# Refining an antibody against a PilZ domain-containing protein

The starting design is an antibody Fv modelled against the strands and neighbouring loops of a PilZ domain-containing protein from Caldimicrobium sp. All structures and binding effects here are computed rather than measured, and may be mistaken.

Target sequence: MIDQRKFKRTNIEVLANLAPKVYFPGDPSPYQVLNLSFAGLFIKGPTNYKRGEFLDIELEIPAIGRIPMSIEVVWIDSYERKGIGVEIHEIPEEYKKIWAYFVKACHALLEAKEEYQKIQGKSE

Starting design: VH: EVKLVESEGGLVQPGSSMKFSCTASGFTISDNSTAWVRQVPGKGLEWVANITAYSGRIDYLDSLKSRFIISRDNAKNILYLQMSSLKSEDTATYYCARIGFGPKTDYWGQGTTLTVSS VL: DIVMTQSQKFMSTSVGDRVSVTCKASQNVNNYLAWYQQKPGQSPKALIYSASKRASGVPDRFTGSGSGTDFTLTINNVQSEDLAYFCQQRSRSPRTFGGGTKLEIK

Backbone model:
């Protein structure tokens, strides 16, 4: 009975300066997003949050600006990648289309990067 | 604009089942987190169940998890609460709600009353 | 679970008065606190979000303050339709409510 709309996770770590950053409440430091989907993010670095905690964050999209979001911490990786996985709960109505376009753009850009790498061919 | 209309409540005996529906207009339930919240007479408000906007994850109050089922029909824009094995302590006014963010906070329906009595 | 306590269940007041409704959280909820108003025979309506910000369409006679564990809703110019007020923490699942404070209008 669970309504599970699964969205493809896109590894955006390889997009470097084009990858979005997260700002947590009361922390001026940016945190890197390693992957994202329409419904969630994995954010590198913060380990001081607990599962089930809601946060109001700002997501900075390069060349566009900051989008406010309400998120919930749903899991913590304390060992390998050291970060938190979050579920996006709410985005203000005026930002919803921007978020949807950005997610689609990330997917498209990674596909283009993969196709370019096929053309370049790796002899090694 | 935003409207949430719960189906008619009722008087039922302990052990019975009941299903509430909540028809939404002015917003799309598939794009918004939605919830059922109840108000027990002489007691406060309790979060019963919710469906999250994007992933569709369902959460329940732990004590109700085995007996209550939240669901939705996105095509009809309807949120449901199926309740089984009802007990007298389930007597309450049940509200459906759209979960808000920022200046557009939560919006609650008019509520529907369930009475569980022998 | 975070317990939200509204120590005064009832408060006597008169139309035109200024009253303060308090709410205490069992642990830090930062500013993730909302206030709701419920009038007789009506569903709760949101007044305040993020501890101090008024929801759309809420008159400025309602003012929220506080952070962390101690919060206050100040109501200026109490009106005859003002009845009950609830706080809710939105910092951690499950989101929990205070027991409510009912104004008894003279």
């Amino acid at each position: 009975m669970i309504d599970q709309r699964k969205f493809k996770r896109t590894n955006i770590e390889v997009l470097a300066n084009l990858a979005p950053k997260v700002y947590f409440p009361g922390d001026p430091s940016p945190y890197q997003v390693l992957n994202l989907s329409f419904a969630g993010l994995f954010i590198k670095g913060p380990t001081n949050y607990k599962r089930g905690e809601f946060l109001d964050i700002e997501l900075e999209i390069p060349a566009i600006g900051r989008i406010p979001m309400s998120i919930e911490v749903v899991w913590i990786d304390s060992y390998e990648r050291k970060g938190i996985g979050v579920e996006i709960h709410e985005i203000p109505e005026e930002y919803k289309k921007i978020w949807a376009y950005f997610v689609k753009a990330c997917h498209a850009l990674l596909e283009a990067k993969e196709e370019y790498q096929k053309i370049q061919g790796k002899s090694e | 604009e935003v409207k949430l209309v719960e189906s008619e409540g009722g008087l039922v005996q302990p052990g019975s089942s009941m299903k509430f529906s909540c028809t939404a207009s002015g917003f799309t339930i598939s794009d918004n987190s939605t919830a059922w919240v109840r108000q027990v007479p002489g007691k406060g408000l309790e979060w019963v169940a919710n469906i999250t906007a994007y992933s569709g994850r369902i959460d329940y109050l732990d004590s109700l998890k085995s007996r209550f089922i939240i669901s939705r029909d996105n095509a009809k824009n309807i949120l449901y609460l199926q309740m089984s094995s009802l007990k007298s302590e389930d007597t309450a006014t049940y509200y459906c709600a759209r979960i808000g963010f920022g200046p557009k906070t939560d919006y609650w329906g008019q509520g529907t009353t369930l009475t569980v009595s022998s | 679970d975070i317990v939200m306590t509204q120590s005064q269940k009832f408060m006597s007041t008169s139309v035109g008065d200024r009253v303060s409704v308090t709410c205490k959280a069992s642990q830090n909820v930062n500013n993730y606190l909302a206030w709701y108003q419920q009038k007789p025979g009506q569903s709760p309506k949101a007044l305040i979000y993020s501890a101090s910000k008024r929801a759309s369409g809420v008159p400025d006679r309602f003012t929220g303050s506080g952070s962390g564990t101690d919060f206050t809703l100040t109501i200026n110019n109490v009106q005859s339709e003002d009845l009950a007020y609830f706080c809710q923490q939105r910092s951690r699942s499950p989101r929990t409510f205070g027991g409510g404070t009912k104004l008894e209008i003279k």

Numbering is sequential along each chain. In CDR-H2, heavy Tyr54 nestles against target Phe38, Ile88 and Ile91, while heavy Arg57 forms salt bridges with target Glu72 and Glu87. In CDR-H3, heavy Phe101 covers target Pro68, Met69 and Pro92. The light chain meets the target from Arg51 to Asp56.

## 1. Heavy Y54F + G56L

What happens when CDR-H2 loses a hydroxyl and gains a leucine? Predicted binding is reduced. Heavy Tyr54 occupies a largely hydrophobic patch, and heavy Gly56 only grazes target Asp3 and Gln4. The candidate cannot be placed reliably, and neither replacement can be singled out.

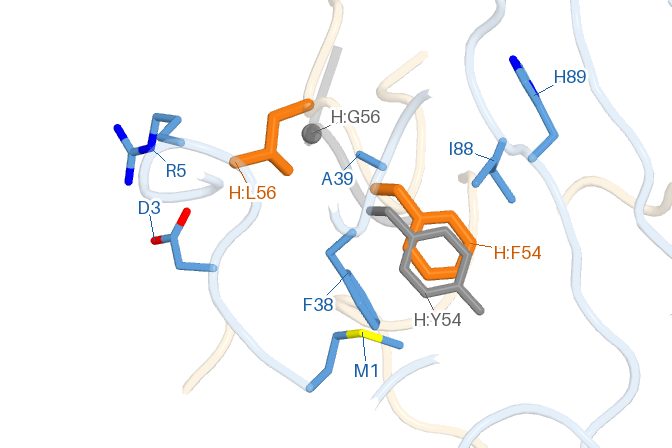
Heavy Y54F + G56L near target Asp3, Phe38 and Ile88, with old side chains gray, new ones orange and target residues blue. The close-ups each come from a single predicted structure, whose polar contacts are dashed; a bond that most other predictions lack is treated as absent in the text.

## 2. Light R95L

Can leucine stand in for this CDR-L3 arginine? The replacement is expected to reduce affinity. Light Arg95 rests against target Phe54, and the candidate has no dependable pose. Arginine's length and charge may suit that aromatic ring better.

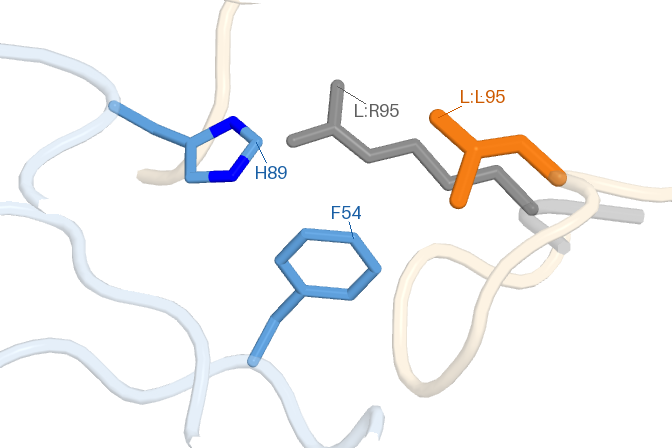
Light R95L beside target Phe54 and His89.

## 3. Heavy A53S + Y54F

What if one CDR-H2 residue gains a hydroxyl while its neighbour loses one? Predicted binding is improved, and both replacements enter the baseline.

The pose shifts. Where heavy Ala53 makes a backbone hydrogen bond to target Arg5, serine bonds to target Glu90 through both backbone and side chain. Heavy Phe54 keeps most of the hydrophobic patch, reaches target Trp99 and pairs backbones with target His89. Heavy Asp31 gains a salt bridge to target Lys96. These gains may outweigh hydrogen bonds lost by heavy Ser33 and Thr52, but the credit belongs to the pair.

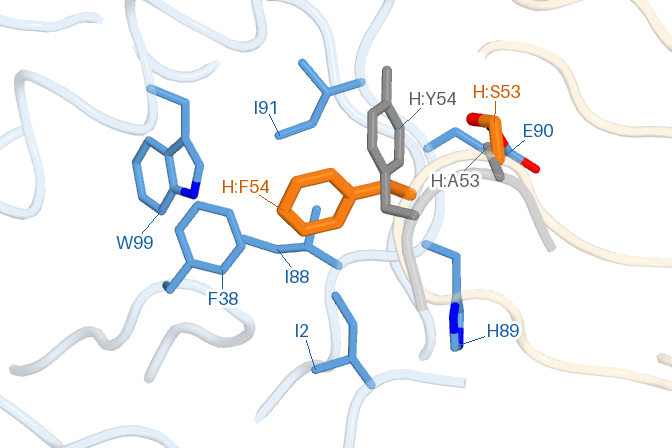
Heavy A53S + Y54F near target Phe38, Glu90 and Trp99, with the old binder laid onto the new pose.

## 4. Heavy D31Y + light R95L

How does trading two charged residues for tyrosine and leucine fare? Predicted binding is greatly reduced, with no trustworthy pose. Tyrosine cannot reproduce heavy Asp31's salt bridge to target Lys96, which may compound the loss of light Arg95 beside target Phe54.

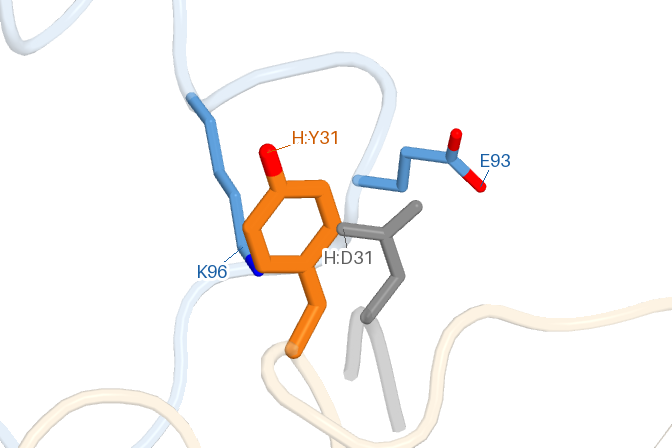
Heavy D31Y near target Glu93 and Lys96, overlaid on the earlier pose.

## 5. Heavy S53M + light R92H

What do methionine in CDR-H2 and histidine in CDR-L3 bring? Together they are expected to reduce affinity. In a shifted pose, heavy Met53 touches target His89, Glu90 and Lys96 without serine's hydrogen bonds. Light His92 meets target Glu53 but lacks arginine's bond to the target Arg51 backbone. Heavy Asp31 also loses its salt bridge, so the new contacts seem a poor exchange.

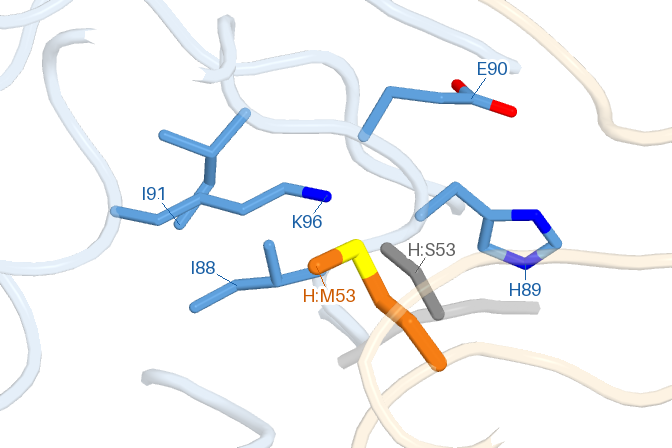
Heavy S53M near target His89, Glu90 and Lys96, with the old binder laid onto the new pose.

## 6. Heavy F54S + light Y32W

What follows from removing one aromatic ring and enlarging another? Predicted binding falls sharply, and no reliable pose emerges. Serine is probably too small for heavy Phe54's hydrophobic patch, while tryptophan lacks the hydroxyl of light Tyr32, which bonds to the target Asp56 backbone. Either change could be responsible.

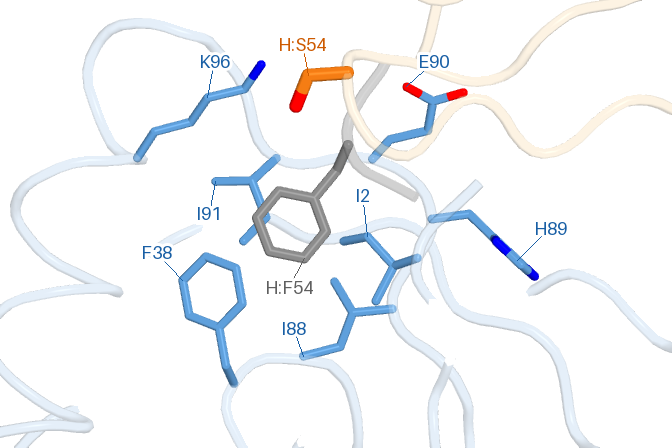
Heavy F54S near target Phe38, Ile88 and Ile91, overlaid on the earlier pose.

## 7. Heavy P103F

Does another phenylalanine in CDR-H3 matter? Predicted binding is essentially unchanged, so the baseline stays. Heavy Pro103 has no lasting contact, whereas phenylalanine reaches target Phe54, Ser70, Ile71 and His89. The pose shifts and heavy Asp31 loses its salt bridge, perhaps cancelling the gain.

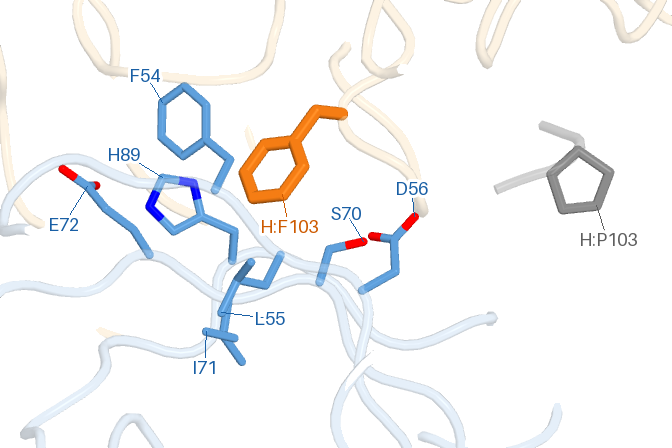
Heavy P103F near target Phe54, Ser70 and His89, with the old binder laid onto the new pose.

## 8. Heavy G56T + light R92P

How do two more conformationally restricted residues affect the design? A large drop in affinity is expected, and the pose is uncertain. Heavy Gly56 merely brushes target Met1, while light Arg92 bonds to the target Arg51 backbone. Proline cannot donate that bond, and either replacement might distort its loop.

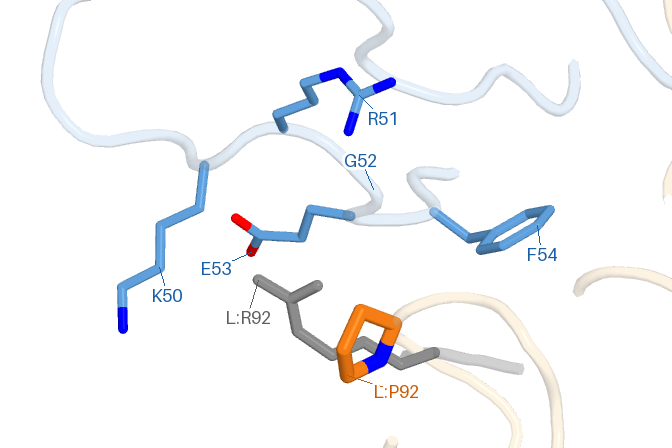
Light R92P beside target Arg51, Gly52 and Glu53.

## 9. Heavy F54L

Can an aliphatic side chain do this ring's job? With leucine, predicted binding is reduced. It still touches target Phe38, Ile88 and Ile91, but loses target Trp99 and the backbone pairing with target His89. The patch appears to prefer a broad aromatic surface.

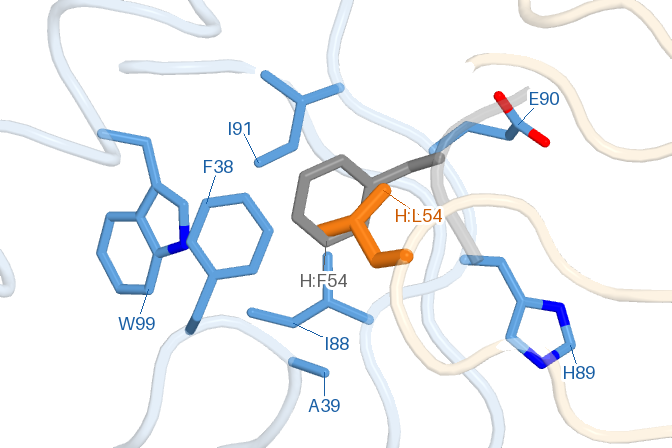
Heavy F54L among target Phe38, Ile88, Ile91 and Trp99.

## 10. Light N30F

What if this CDR-L1 asparagine becomes aromatic? Predicted binding stays about level, and the replacement is not kept. A hydrogen bond to target Glu53 gives way to packing against the same residue, apparently an even trade.

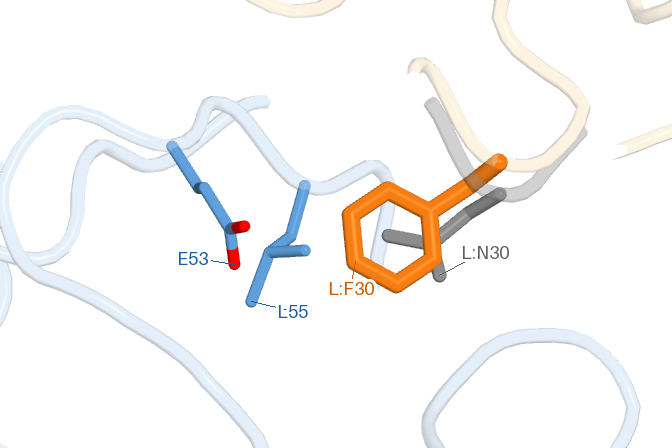
Light N30F beside target Glu53 and Leu55.

## 11. Heavy F101E

How does an acid fare at this CDR-H3 position? It is expected to reduce affinity severely. Heavy Phe101 covers target Pro68, Met69 and Pro92, and also touches target Asp56 and Glu90. The candidate has no reliable pose, but glutamate would plausibly sacrifice nonpolar packing and repel both acids.

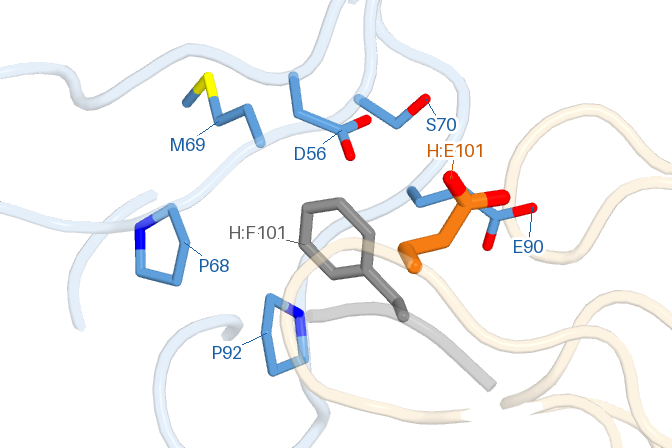
Heavy F101E near target Asp56, Met69 and Glu90, overlaid on the earlier pose.

## 12. Heavy G102P

What does proline do in place of the adjacent glycine? It is expected to enhance affinity and joins the baseline. Neither residue steadily touches the target, and heavy Phe101 loses contact with target Asp56, so contacts do not explain the gain. Proline may hold CDR-H3 in a useful shape.

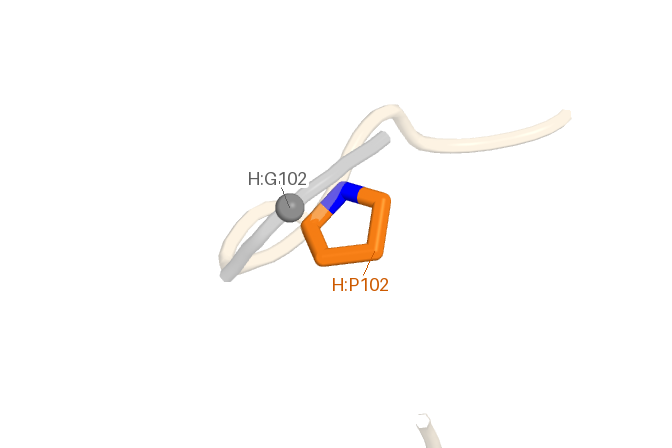
Heavy G102P, with no target residue close enough to draw.

## 13. Heavy N32Y

Does tyrosine suit this CDR-H1 position? Predicted binding is reduced. Neither side chain makes a persistent target contact. Neighbouring heavy Asp31 loses its salt bridge to target Lys96, suggesting an indirect cost.

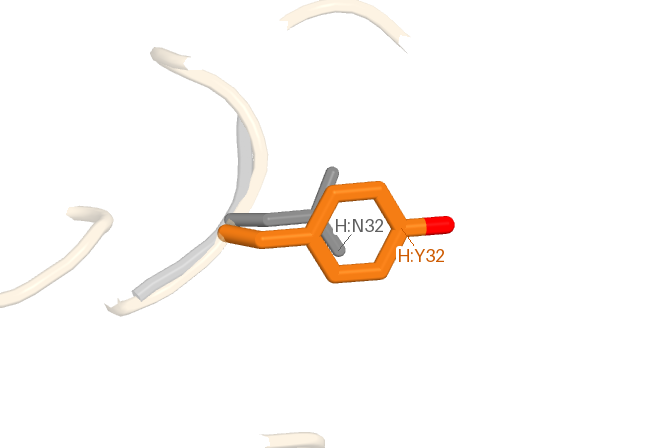
Heavy N32Y, with no target residue within drawing range.

## 14. Heavy P103F + light Y32R

What happens when the CDR-H3 phenylalanine returns alongside a CDR-L1 arginine? Predicted binding is improved, making this candidate the baseline.

Light Tyr32's hydrogen bond to the target Asp56 backbone gives way to a salt bridge with that acid and a hydrogen bond to target Ser70. Heavy position 103, previously without steady contact, now covers target Pro68, Met69 and Pro92 as heavy Phe101 withdraws. Heavy Pro102 meets target Asp56. Charge pairing plausibly helps, but P103F alone was tested on a different baseline, so arginine's share is not isolated.

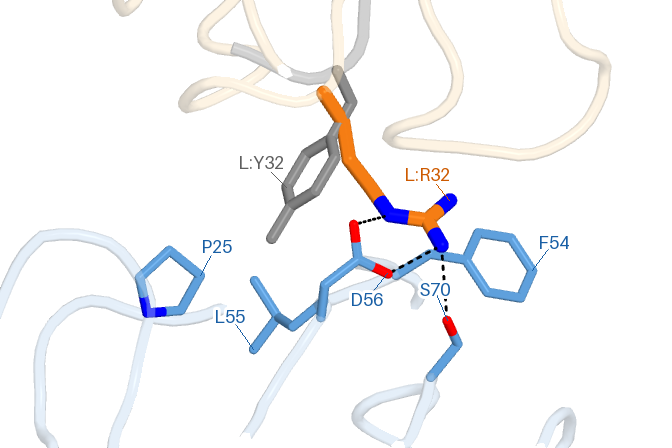
Light Y32R beside target Phe54, Asp56 and Ser70.

## 15. Heavy F101Y

How much difference does one added hydroxyl make? Predicted binding is greatly reduced. Heavy Phe101 now lacks steady contact, and tyrosine only skims target Asp56. Light Arg32 loses its bond to target Ser70, but the contacts hardly explain so large an effect.

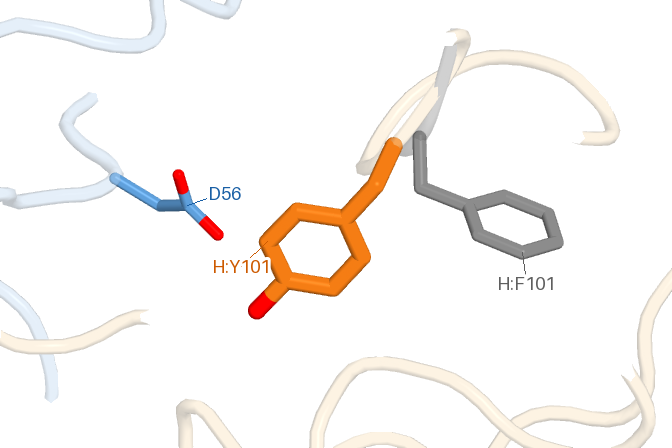
Heavy F101Y near target Asp56, with the old binder laid onto the new pose.

## 16. Heavy R57N

Can a short, neutral amide replace this CDR-H2 arginine? Affinity is expected to fall steeply. Asparagine still touches target His89 and hydrogen-bonds to target Glu87, but the salt bridge to target Glu72 disappears. Heavy Ser55 also loses its bonds to target His89. This acidic region seems to favor a long, positive side chain.

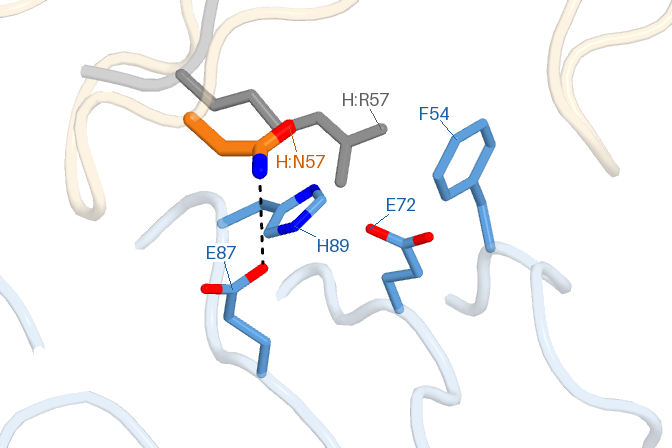
Heavy R57N near target Glu72, Glu87 and His89.

## 17. Heavy N32Y

How does this CDR-H1 tyrosine behave on the current baseline? Predicted binding is about unchanged, and asparagine stays. Again, neither residue steadily contacts the target. Heavy Phe101 regains target Asp56 and Pro68 as heavy Pro102 and Phe103 give up packing, possibly balancing out.

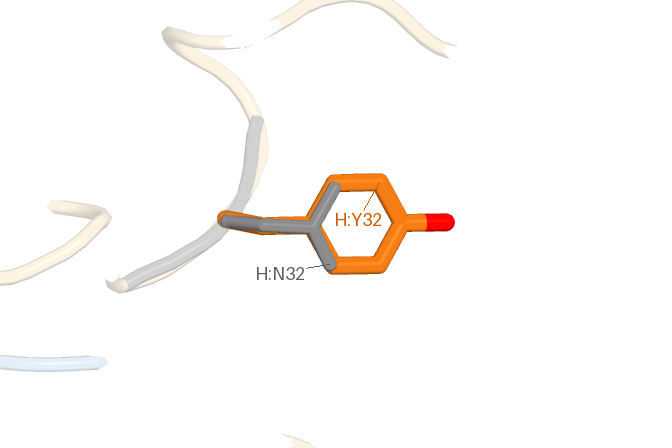
Heavy N32Y, with no target residue near enough to show.

## The resulting design

Candidate 14 is the best overall, carrying heavy A53S + Y54F + G102P + P103F and light Y32R. Its predicted binding is greatly improved over the start, and its interface is modelled with moderate confidence.

Final design: VH: EVKLVESEGGLVQPGSSMKFSCTASGFTISDNSTAWVRQVPGKGLEWVANITSFSGRIDYLDSLKSRFIISRDNAKNILYLQMSSLKSEDTATYYCARIGFPFKTDYWGQGTTLTVSS VL: DIVMTQSQKFMSTSVGDRVSVTCKASQNVNNRLAWYQQKPGQSPKALIYSASKRASGVPDRFTGSGSGTDFTLTINNVQSEDLAYFCQQRSRSPRTFGGGTKLEIK

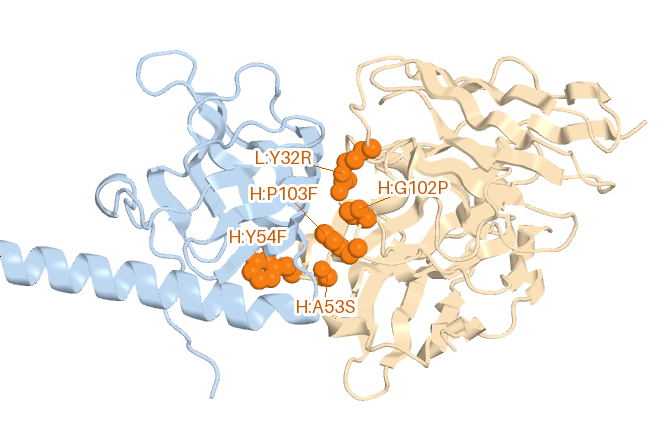
The final complex, with the target pale blue, the binder pale orange and side chains that differ from the start as orange spheres.

## What this target wants

In CDR-H2, the predictions favor an aromatic ring at heavy 54 against target Phe38, Ile88, Ile91 and Trp99. Small polar serines flank it at heavy 53 and 55, and a long, positive side chain at heavy 57 pairs with target Glu72.

In CDR-H3, they favor proline at heavy 102 and a phenylalanine over target Pro68, Met69 and Pro92, supplied in the final design by heavy 103. Heavy 101 still prefers phenylalanine to tyrosine, even without steady contact.

On the light chain, the favored design has arginine at 32 for target Asp56 and at 92 for the target Arg51 backbone, and retains it at 95. Light 30 tolerates asparagine or phenylalanine.

The predictions argue against shrinking heavy 54, removing the charge at heavy 57 or light 95, and placing an acid at heavy 101. Extra packing is no assurance of better predicted binding when salt bridges or hydrogen bonds are lost in exchange.